The target is a bacterial HepT-like domain-containing protein.

Target sequence: MDSGVKRKIEFEITQLDQLLSDAEPLLALCKIKVPDFVELSAAALCLHSFYNGVENILLLIVKQIDAEIPIGDKWHKKLLDRAFEQTNLRTAVFREDFKEKISEYLNFRHFVRHAYSFKLKWTEIEDLVVNMEEIWAVLKEELNLFMKNN

Starting minibinder: DEDDDDEEESEEQKEKIEELIEELERIVSRQQKHVLQLVIKLLRRMIDDDGDEGVSEFLLDILKDFLAYVRRERRR

Co-folded model of the target and the binder:
């Protein structure tokens, strides 16, 4: 892998680390109480930013290694699907057993952009919010392995 | 229709979003409430992201709600 690409991926990892570090008090609060309107809205924004950050990393990989970016109505889904595929140019970015869970974050991103914030229910996003830090730890380890092996 | 225009991303709408965020920042700058400061950071991050699809309507709705909330808290 080109060292410039690796440095860009590492920068994006740092940005996601900072996002979750900034959000840590909110995420901790959400594990012990039902968030109020402001807290719930902030959690939704955090989930959105989290997936966007992961997606930015995937875009870097497919643009720089695969030399092809998914297009069309379902490009977000196509991009995520390619993260689990091995190609002649690279290994899979993430192991297949994470596909369902990561897809839940993509589904939420799609949902929130088409829904009004006032209608957001904690029960609908609780799992995503509570597990976000653990999911990121797993994805970050997978990204580190990917960069080592490519 | 204006509702249809609000669903499209435009330079004018992006400029309006920036103005609202700047106003939110001014009101919140003296507050120590962590969650509001986090909201500002997250909104800035979303504007800076190249996710231009639907930034307008989603962000405007959230910004209007947060401004209303913060203005009520300021008057206490």
């Amino acid at each position: 892998m080109d060292s410039g690409v690796k440095r860009k991926i590492e920068f994006e990892i740092t940005q996601l680390d900072q996002l979750l570090s900034d959000a840590e008090p909110l995420l901790a609060l959400c594990k012990i109480k039902v968030p109020d309107f402001v807290e719930l809205s902030a959690a939704a924004l955090c989930l959105h930013s989290f997936y966007n950050g992961v997606e930015n990393i995937l875009l870097l990989i497919v643009k720089q290694i695969d030399a092809e970016i998914p297009i069309g109505d379902k490009w977000h889904k196509k991009l995520l699907d390619r993260a689990f595929e091995q190609t002649n140019l690279r290994t899979a970015v993430f192991r297949e057993d994470f596909k369902e869970k990561i897809s839940e974050y993509l589904n939420f991103r799609h949902f929130v952009r088409h829904a009004y914030s006032f209608k957001l229910k904690w029960t609908e996003i609780e799992d995503l919010v509570v597990n976000m830090e653990e999911i990121w730890a797993v994805l970050k380890e997978e990204l580190n392995l990917f960069m080592k092996n490519n | 229709d204006e509702d249809d225009d609000d669903e499209e991303e435009s330079e004018e709408q992006k400029e309006k979003i920036e103005e609202l965020i700047e106003e939110l920042e001014r009101i919140v700058s003296r507050q120590q409430k962590h969650v509001l400061q986090l909201v500002i950071k997250l909104l800035r991050r979303m504007i800076d992201d190249d996710g231009d699809e639907g930034v307008s309507e989603f962000l405007l709705d959230i910004l209007k709600d947060f401004l209303a909330y913060v203005r009520r808290e300021r008057r206490r």

All structures and binding effects described here were computed, and none should be taken as an experimental result.

## Trial 1: H34N/Y69W

What H34N/Y69W did to predicted binding was leave it about as it was. Asn34 gave up histidine's contact with target Pro25, while the larger Trp69 kept target Val38 and reached Phe37. Elsewhere, binder Asp65 lost its hydrogen bond to target Ser117. Gains and losses may have cancelled, and the starting design remained the parent sequence.

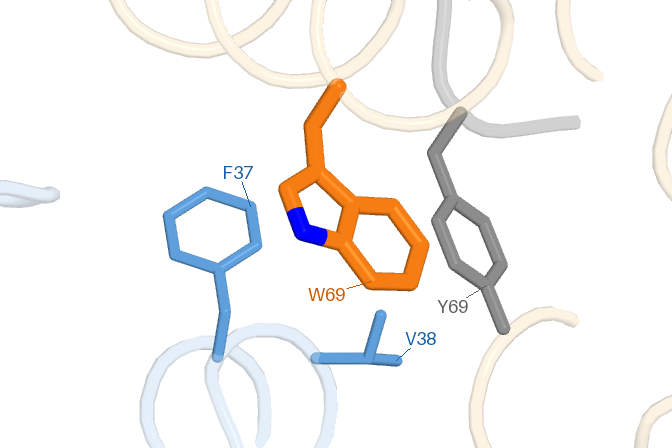
Y69W beside target Phe37 and Val38, with the old side chain in gray, the new one in orange and target residues in blue. These views use one predicted model apiece and draw its polar contacts as dashes; a bond that most other predictions lack is treated as absent in the text.

## Trial 2: L38M/F66K

For L38M/F66K, the predicted outcome was a loss of affinity. Leu38 had rested against target Asp22, Ala23 and Leu26, and Phe66 against target Val38 and Ser41. The variant could not be placed reliably, so its contacts are unknown. Putting a charge on a greasy surface is a plausible cost, but methionine may share the blame. The pair was dropped.

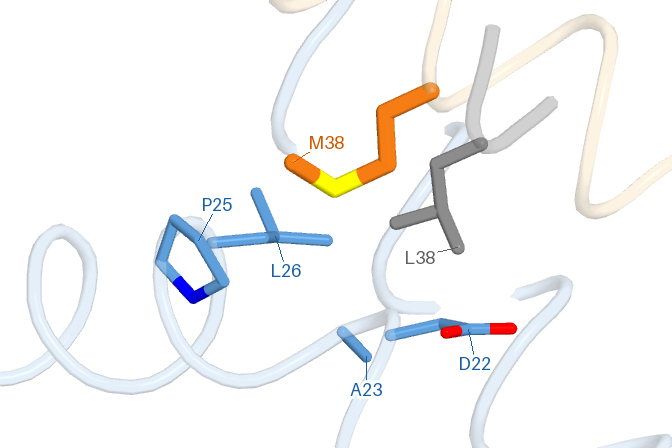
L38M with target Asp22, Ala23, Pro25 and Leu26.

## Trial 3: H34P/V39A

With H34P/V39A, predicted binding improved over the parent sequence. Pro34 no longer met target Pro25, and Ala39 touched target Ala42 just as valine had. Binder Met46 also lost target Leu45, and Asp65 lost its hydrogen bond, so the contacts do not explain the gain. Both mutations were carried forward.

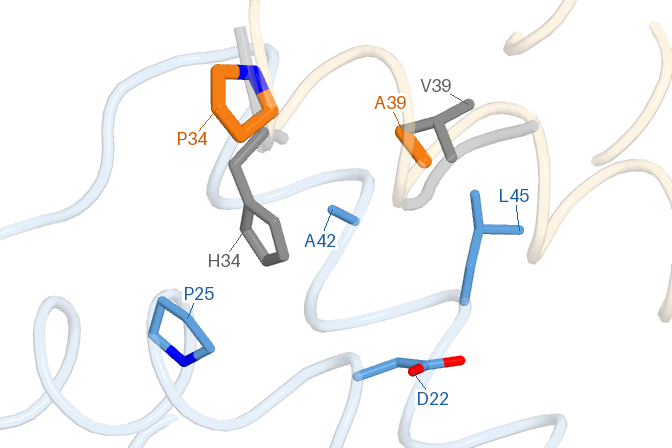
V39A and H34P with target Asp22, Pro25, Ala42 and Leu45.

## Trial 4: L42F/D65P

Given L42F/D65P, the model expected essentially unaltered binding. Phe42 kept leucine's contacts with target Leu45 and Cys46 and extended to Leu19 and Ala23. Pro65 lay against target Phe37, as aspartate had. There appeared to be room for a ring at position 42, but the pair brought no net benefit and was not kept.

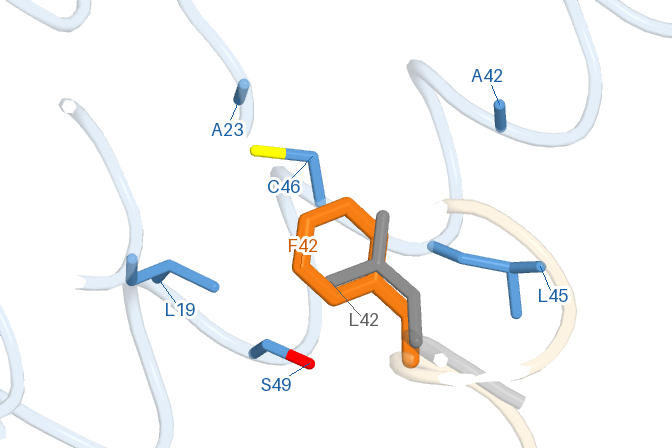
L42F among target Leu19, Ala23, Leu45, Cys46 and Ser49.

## Trial 5: V35F/A39L

V35F/A39L was expected to leave binding much the same. Phe35 traded valine's contact with target Val38 for Pro25, Leu26 and Leu29, while keeping Glu39. Leu39 spread from target Ala42 onto Ser41 and Leu45. Covering more hydrophobic surface did not pay off here, and the parent sequence stood.

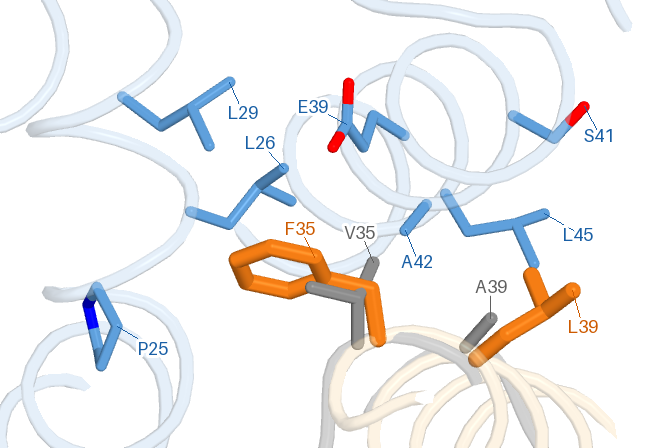
V35F and A39L with target Pro25, Leu26, Leu29, Ala42 and Leu45.

## Trial 6: V35F/F66L

V35F/F66L made little difference to predicted binding. Phe35 again reached target Pro25, Leu26 and Leu29. Leu66 held on to target Phe37 and exchanged Ser41 for Val38, suggesting that an aliphatic side chain could serve this patch in place of a ring. Neither mutation was adopted from this trial.

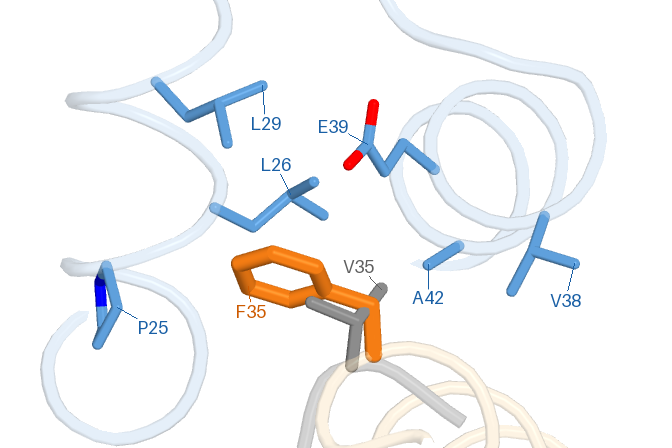
V35F with target Pro25, Leu26, Leu29, Val38 and Glu39.

## Trial 7: L42E/D61E

The predicted outcome of L42E/D61E was no real change in affinity. Glu42 kept target Leu45, swapped Cys46 for Leu19 and hydrogen-bonded to Ser49, which may have offset the cost of bringing a charge into a largely nonpolar site. Glu61 settled against target Tyr116, which aspartate had only grazed. The pair was set aside.

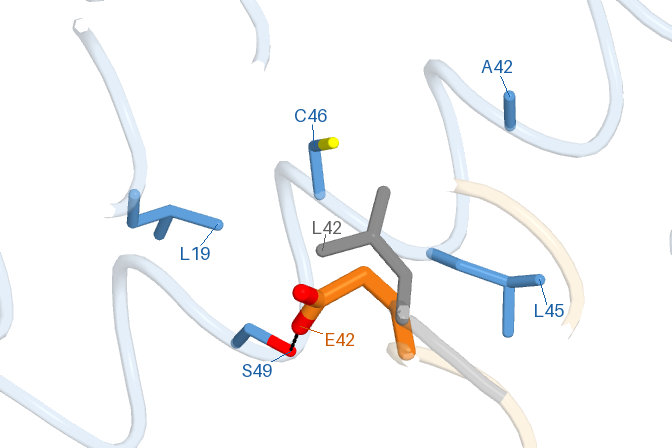
L42E with target Leu19, Leu45, Cys46 and Ser49.

## Trial 8: L42K/F58L

Under L42K/F58L, computed binding deteriorated sharply. Leu42 had contacted target Leu45 and Cys46, and Phe58 had sat among target Val112, Phe118 and Leu120. No dependable bound structure emerged. Lysine may have lacked a partner like the one glutamate found, or leucine may have underfilled the ring's site. Both were discarded.

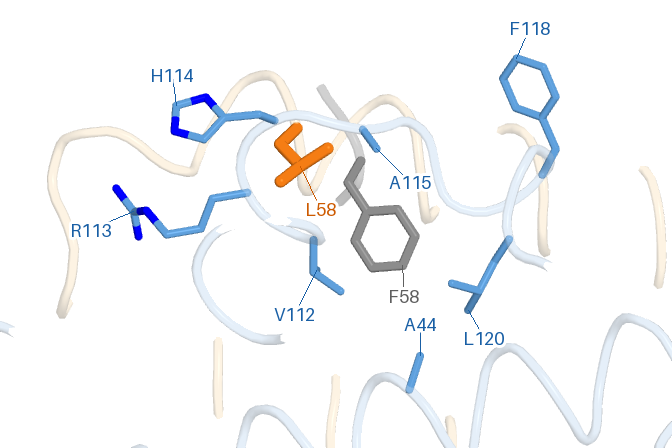
F58L with target Val112, Arg113, Phe118 and Leu120.

## Trial 9: D50Y/Y69M

Given D50Y/Y69M, the model expected about the same binding. Tyr50 gave up aspartate's salt bridge to target Arg113 but packed against and hydrogen-bonded to His48, perhaps an even trade. Met69 preserved tyrosine's contact with target Val38. The parent sequence was retained.

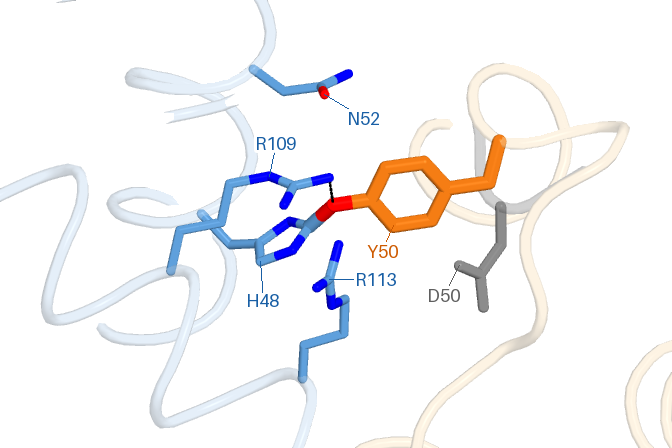
D50Y with target His48, Asn52, Arg109 and Arg113.

## Trial 10: L38F/L42I

L38F/L42I was expected to leave binding roughly as it was. Phe38 kept leucine's contacts with target Asp22, Ala23 and Leu26 and added Cys46. Ile42 stayed on target Leu45 but exchanged Cys46 for Leu19 and Ser49. The binder shifted on the target, apparently accommodating the new shapes without profit, and the pair was not kept.

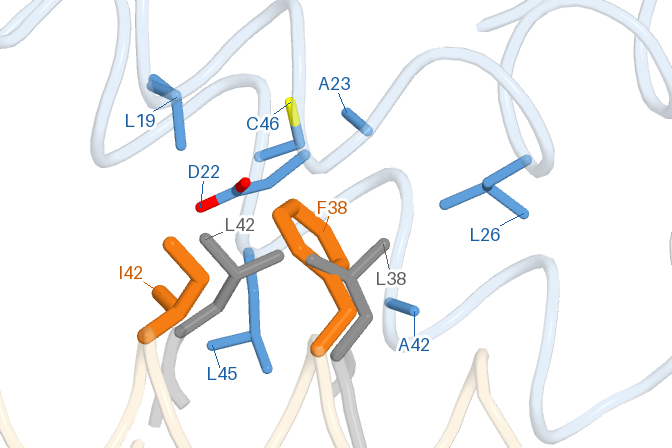
L38F and L42I with target Leu19, Asp22, Ala23, Leu26, Leu45 and Cys46.

## Trial 11: F58W/F66L

What F58W/F66L did to predicted binding was strengthen it. Trp58 retained target Val112 and Phe118, let go of Leu120, and reached Ala44, Leu45 and His48, so its broad indole spanned more of the site. Leu66 again lay on target Phe37 and Val38. Since F66L had been part of a neutral pair in trial 6, tryptophan is the likelier contributor, though it was never tested alone. Both were carried forward.

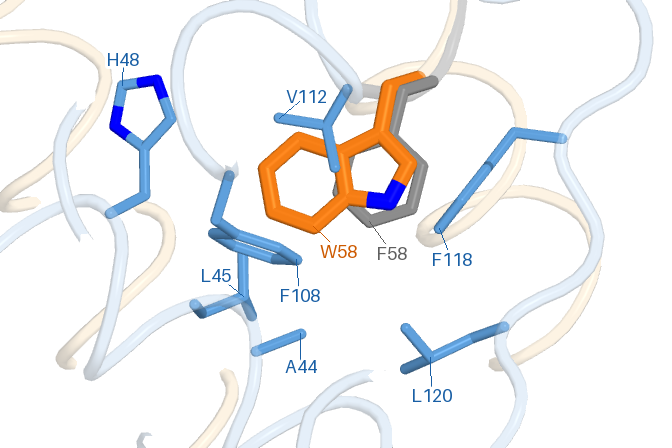
F58W among target Ala44, Leu45, His48, Val112 and Phe118.

## Trial 12: K33I/M46L

For K33I/M46L, the predicted outcome was a gain of affinity. Binder position 33, in a loop, made no lasting target contact before or after. In the second helix, Met46 had touched only target His48, whereas Leu46 also met Leu45 and Ser49. Branched leucine may fit this spot more snugly, although an indirect effect of Ile33 cannot be excluded. Both joined the parent sequence.

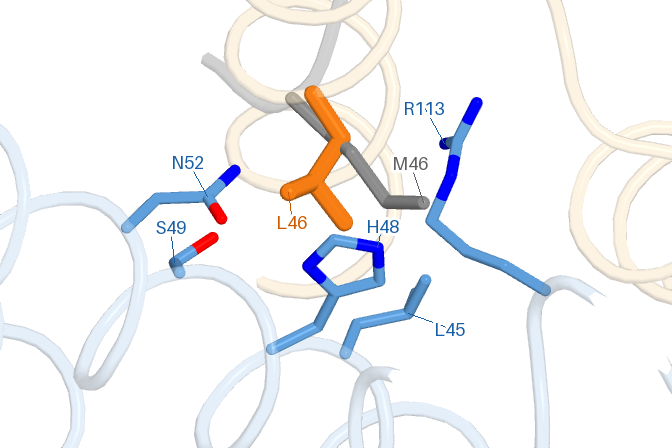
M46L with target Leu45, His48 and Ser49.

## Trial 13: L43Q/R45K

With L43Q/R45K, predicted binding fell far below that of the parent sequence. Gln43 still touched target Leu45, but now offered a polar amide to a hydrocarbon side chain. Lys45 lost arginine's contact with target Leu19. Either change could have mattered, and the pair was rejected.

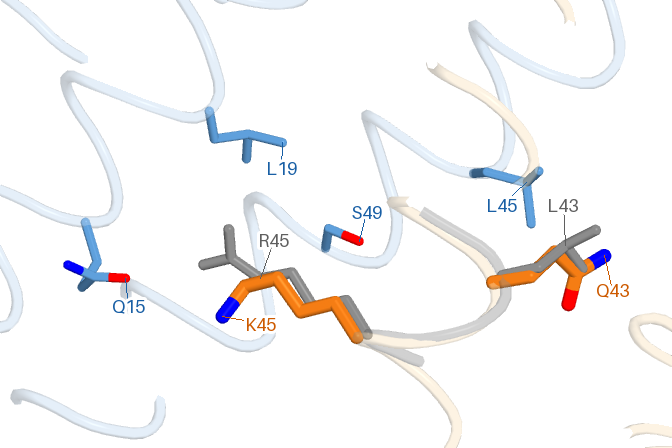
R45K and L43Q with target Gln15, Leu19, Leu45 and Ser49.

## Trial 14: L38K/L59K

Given L38K/L59K, the model expected greatly diminished binding, and it found no convincing way to dock the variant. Leu38 had covered target Ala23 and Leu26 as well as Asp22, so even with an acid nearby, lysine may have been a poor match. Leu59 had only brushed target Leu45 and may have mainly supported the binder's own fold. Neither lysine was kept.

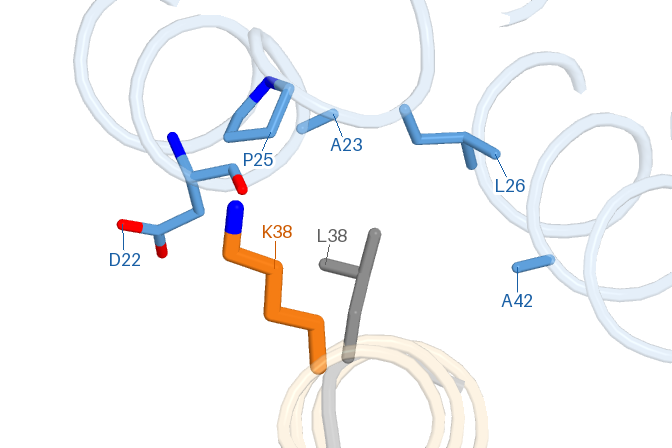
L38K laid onto the parent sequence's pose, with target Asp22, Ala23, Pro25 and Leu26.

## Trial 15: R45K/I62T

R45K/I62T was expected to improve binding. Lys45 again lost target Leu19, and Thr62 only skimmed target Ser41 and Leu45, where isoleucine had packed against Leu45. Elsewhere, binder Ala39 regained target Ala42 and Asp50 formed a hydrogen bond to target Asn52, so the binder may have seated slightly differently. Both mutations were carried forward. That R45K was tolerated here points to L43Q as the likelier problem in trial 13.

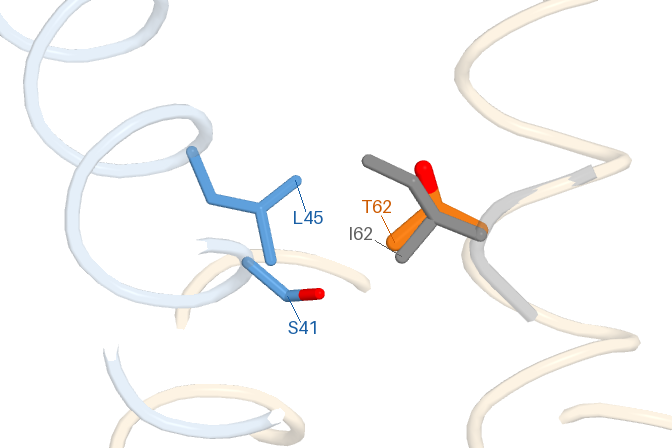
I62T with target Ser41 and Leu45.

## Trial 16: I27L/V35G

The effect of I27L/V35G on predicted binding was to weaken it. Position 27, in the binder's first helix, had no steady target contact either way. Val35 had packed against target Val38 and Glu39, while Gly35 scarcely reached Val38 and Ala42. Glycine removes a side chain and tends to destabilize helices, making it the more plausible cause. The pair was dropped.

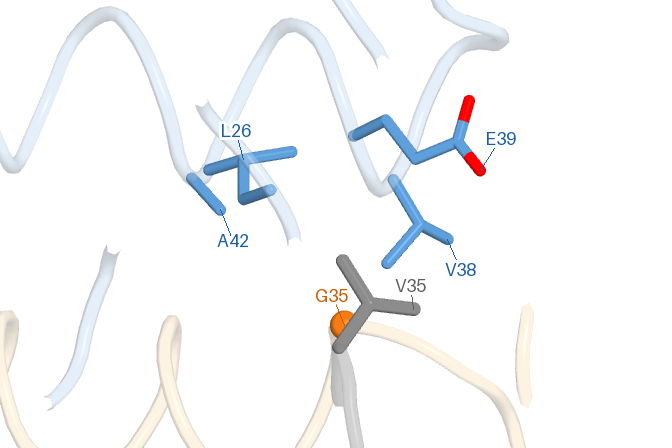
V35G with target Leu26, Val38, Glu39 and Ala42.

## Trial 17: L66F/Y69I

For L66F/Y69I, the predicted outcome was a large loss of affinity. Phe66 added target Ser41 to Phe37 and Val38, while Ile69 kept Phe37 but lost tyrosine's contact with Val38. The binder shifted, with Leu46 leaving target Leu45 and Ser49 and Asp50 losing its bond to Asn52. Earlier designs had accommodated Phe66, so isoleucine or the combination may have been responsible. The parent sequence stood.

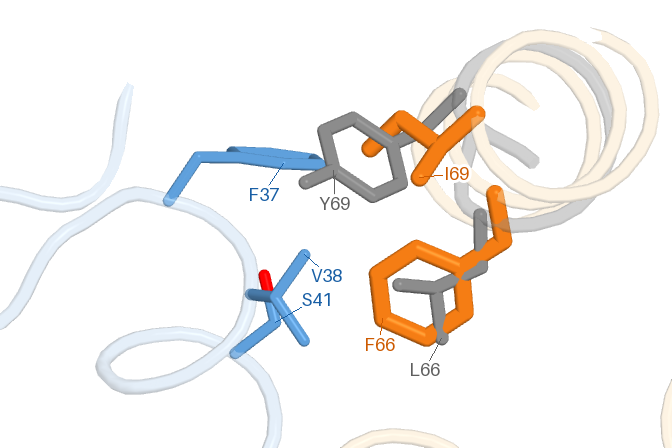
L66F and Y69I with target Phe37, Val38 and Ser41.

## Trial 18: L36E/L59M

With L36E/L59M, computed binding deteriorated markedly. Glu36 still touched target Val38, but placed a carboxylate where leucine had supplied a nonpolar partner, close to the target's own Glu39. Met59 grazed target His48 and Arg113 instead of Leu45. The charge mismatch is one explanation, and disturbed packing within the binder is another. Both were discarded.

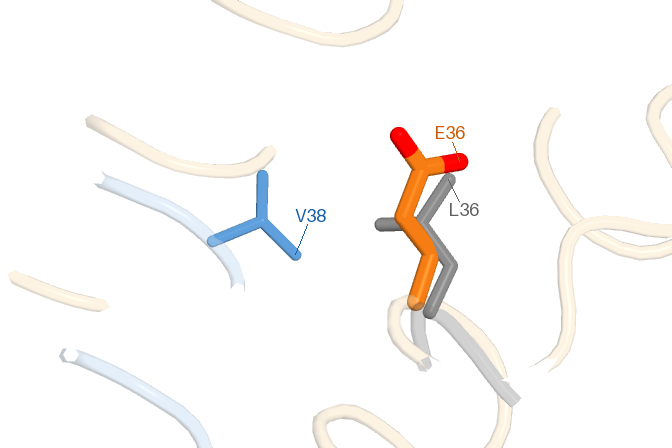
L36E beside target Val38.

## Trial 19: Y69T/R75A

Given Y69T/R75A, the model expected diminished binding. Thr69 barely reached target Phe37 and Val38, both of which tyrosine had covered, and position 75 made no stable target contact in either form. Alongside the tolerated tryptophan and methionine and the poorer isoleucine variant, this suggests that position 69 needs reach that short, β-branched side chains lack. The pair was not kept.

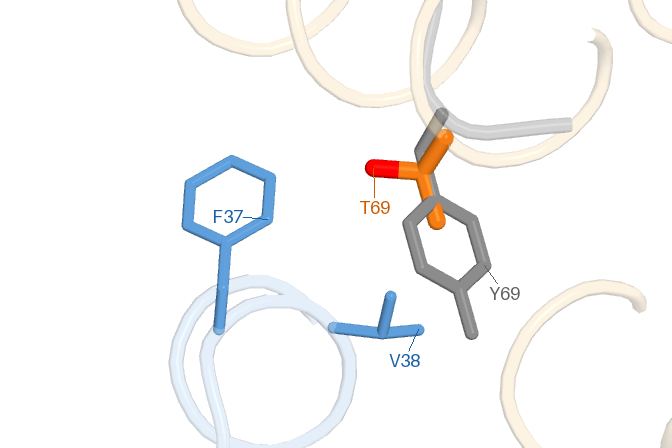
Y69T beside target Phe37 and Val38.

## What the target wants

The best design came from trial 15 and carried K33I/H34P/V39A/R45K/M46L/F58W/I62T/F66L. Its predicted binding was far better than that of the starting design, and its interface was modelled with confidence.

Final sequence: DEDDDDEEESEEQKEKIEELIEELERIVSRQQIPVLQLAIKLLRKLIDDDGDEGVSEWLLDTLKDLLAYVRRERRR

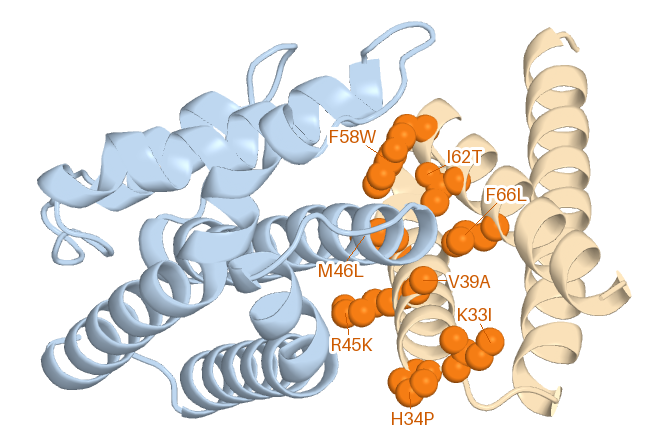
The final complex, with the target in pale blue, the binder in pale orange and side chains that differ from the start as orange spheres.

The predictions favor a mostly hydrophobic face built from the binder's second and third helices. Binder Leu42, Leu43, Leu46 and Trp58 surrounded target Leu45, with the tryptophan bridging to Val112 and Phe118. Binder Leu38 covered target Ala23 and Leu26. Val35, Leu36, Leu66 and Tyr69 gathered around target Val38, the last two also meeting Phe37. These positions generally suited nonpolar side chains, with a large aromatic at 58 and a long side chain at 69. Position 42 was flexible, accepting phenylalanine, isoleucine and even a hydrogen-bonded glutamate, while small residues sufficed at 39 and 62.

Complementary charges bordered this face. Binder Lys41 paired with target Asp22, Asp50 with Arg113, and Glu53 with Arg109 and Arg113, although the Asp50 bridge appeared replaceable.

With the caveat that every mutation was tested in a pair, the predictions argue against lysine at 38, 42, 59 or 66, glutamate at 36, glutamine at 43, glycine at 35, and isoleucine or threonine at 69. Extra bulk at 35, 38, 39 or 42 added contacts without improving predicted binding.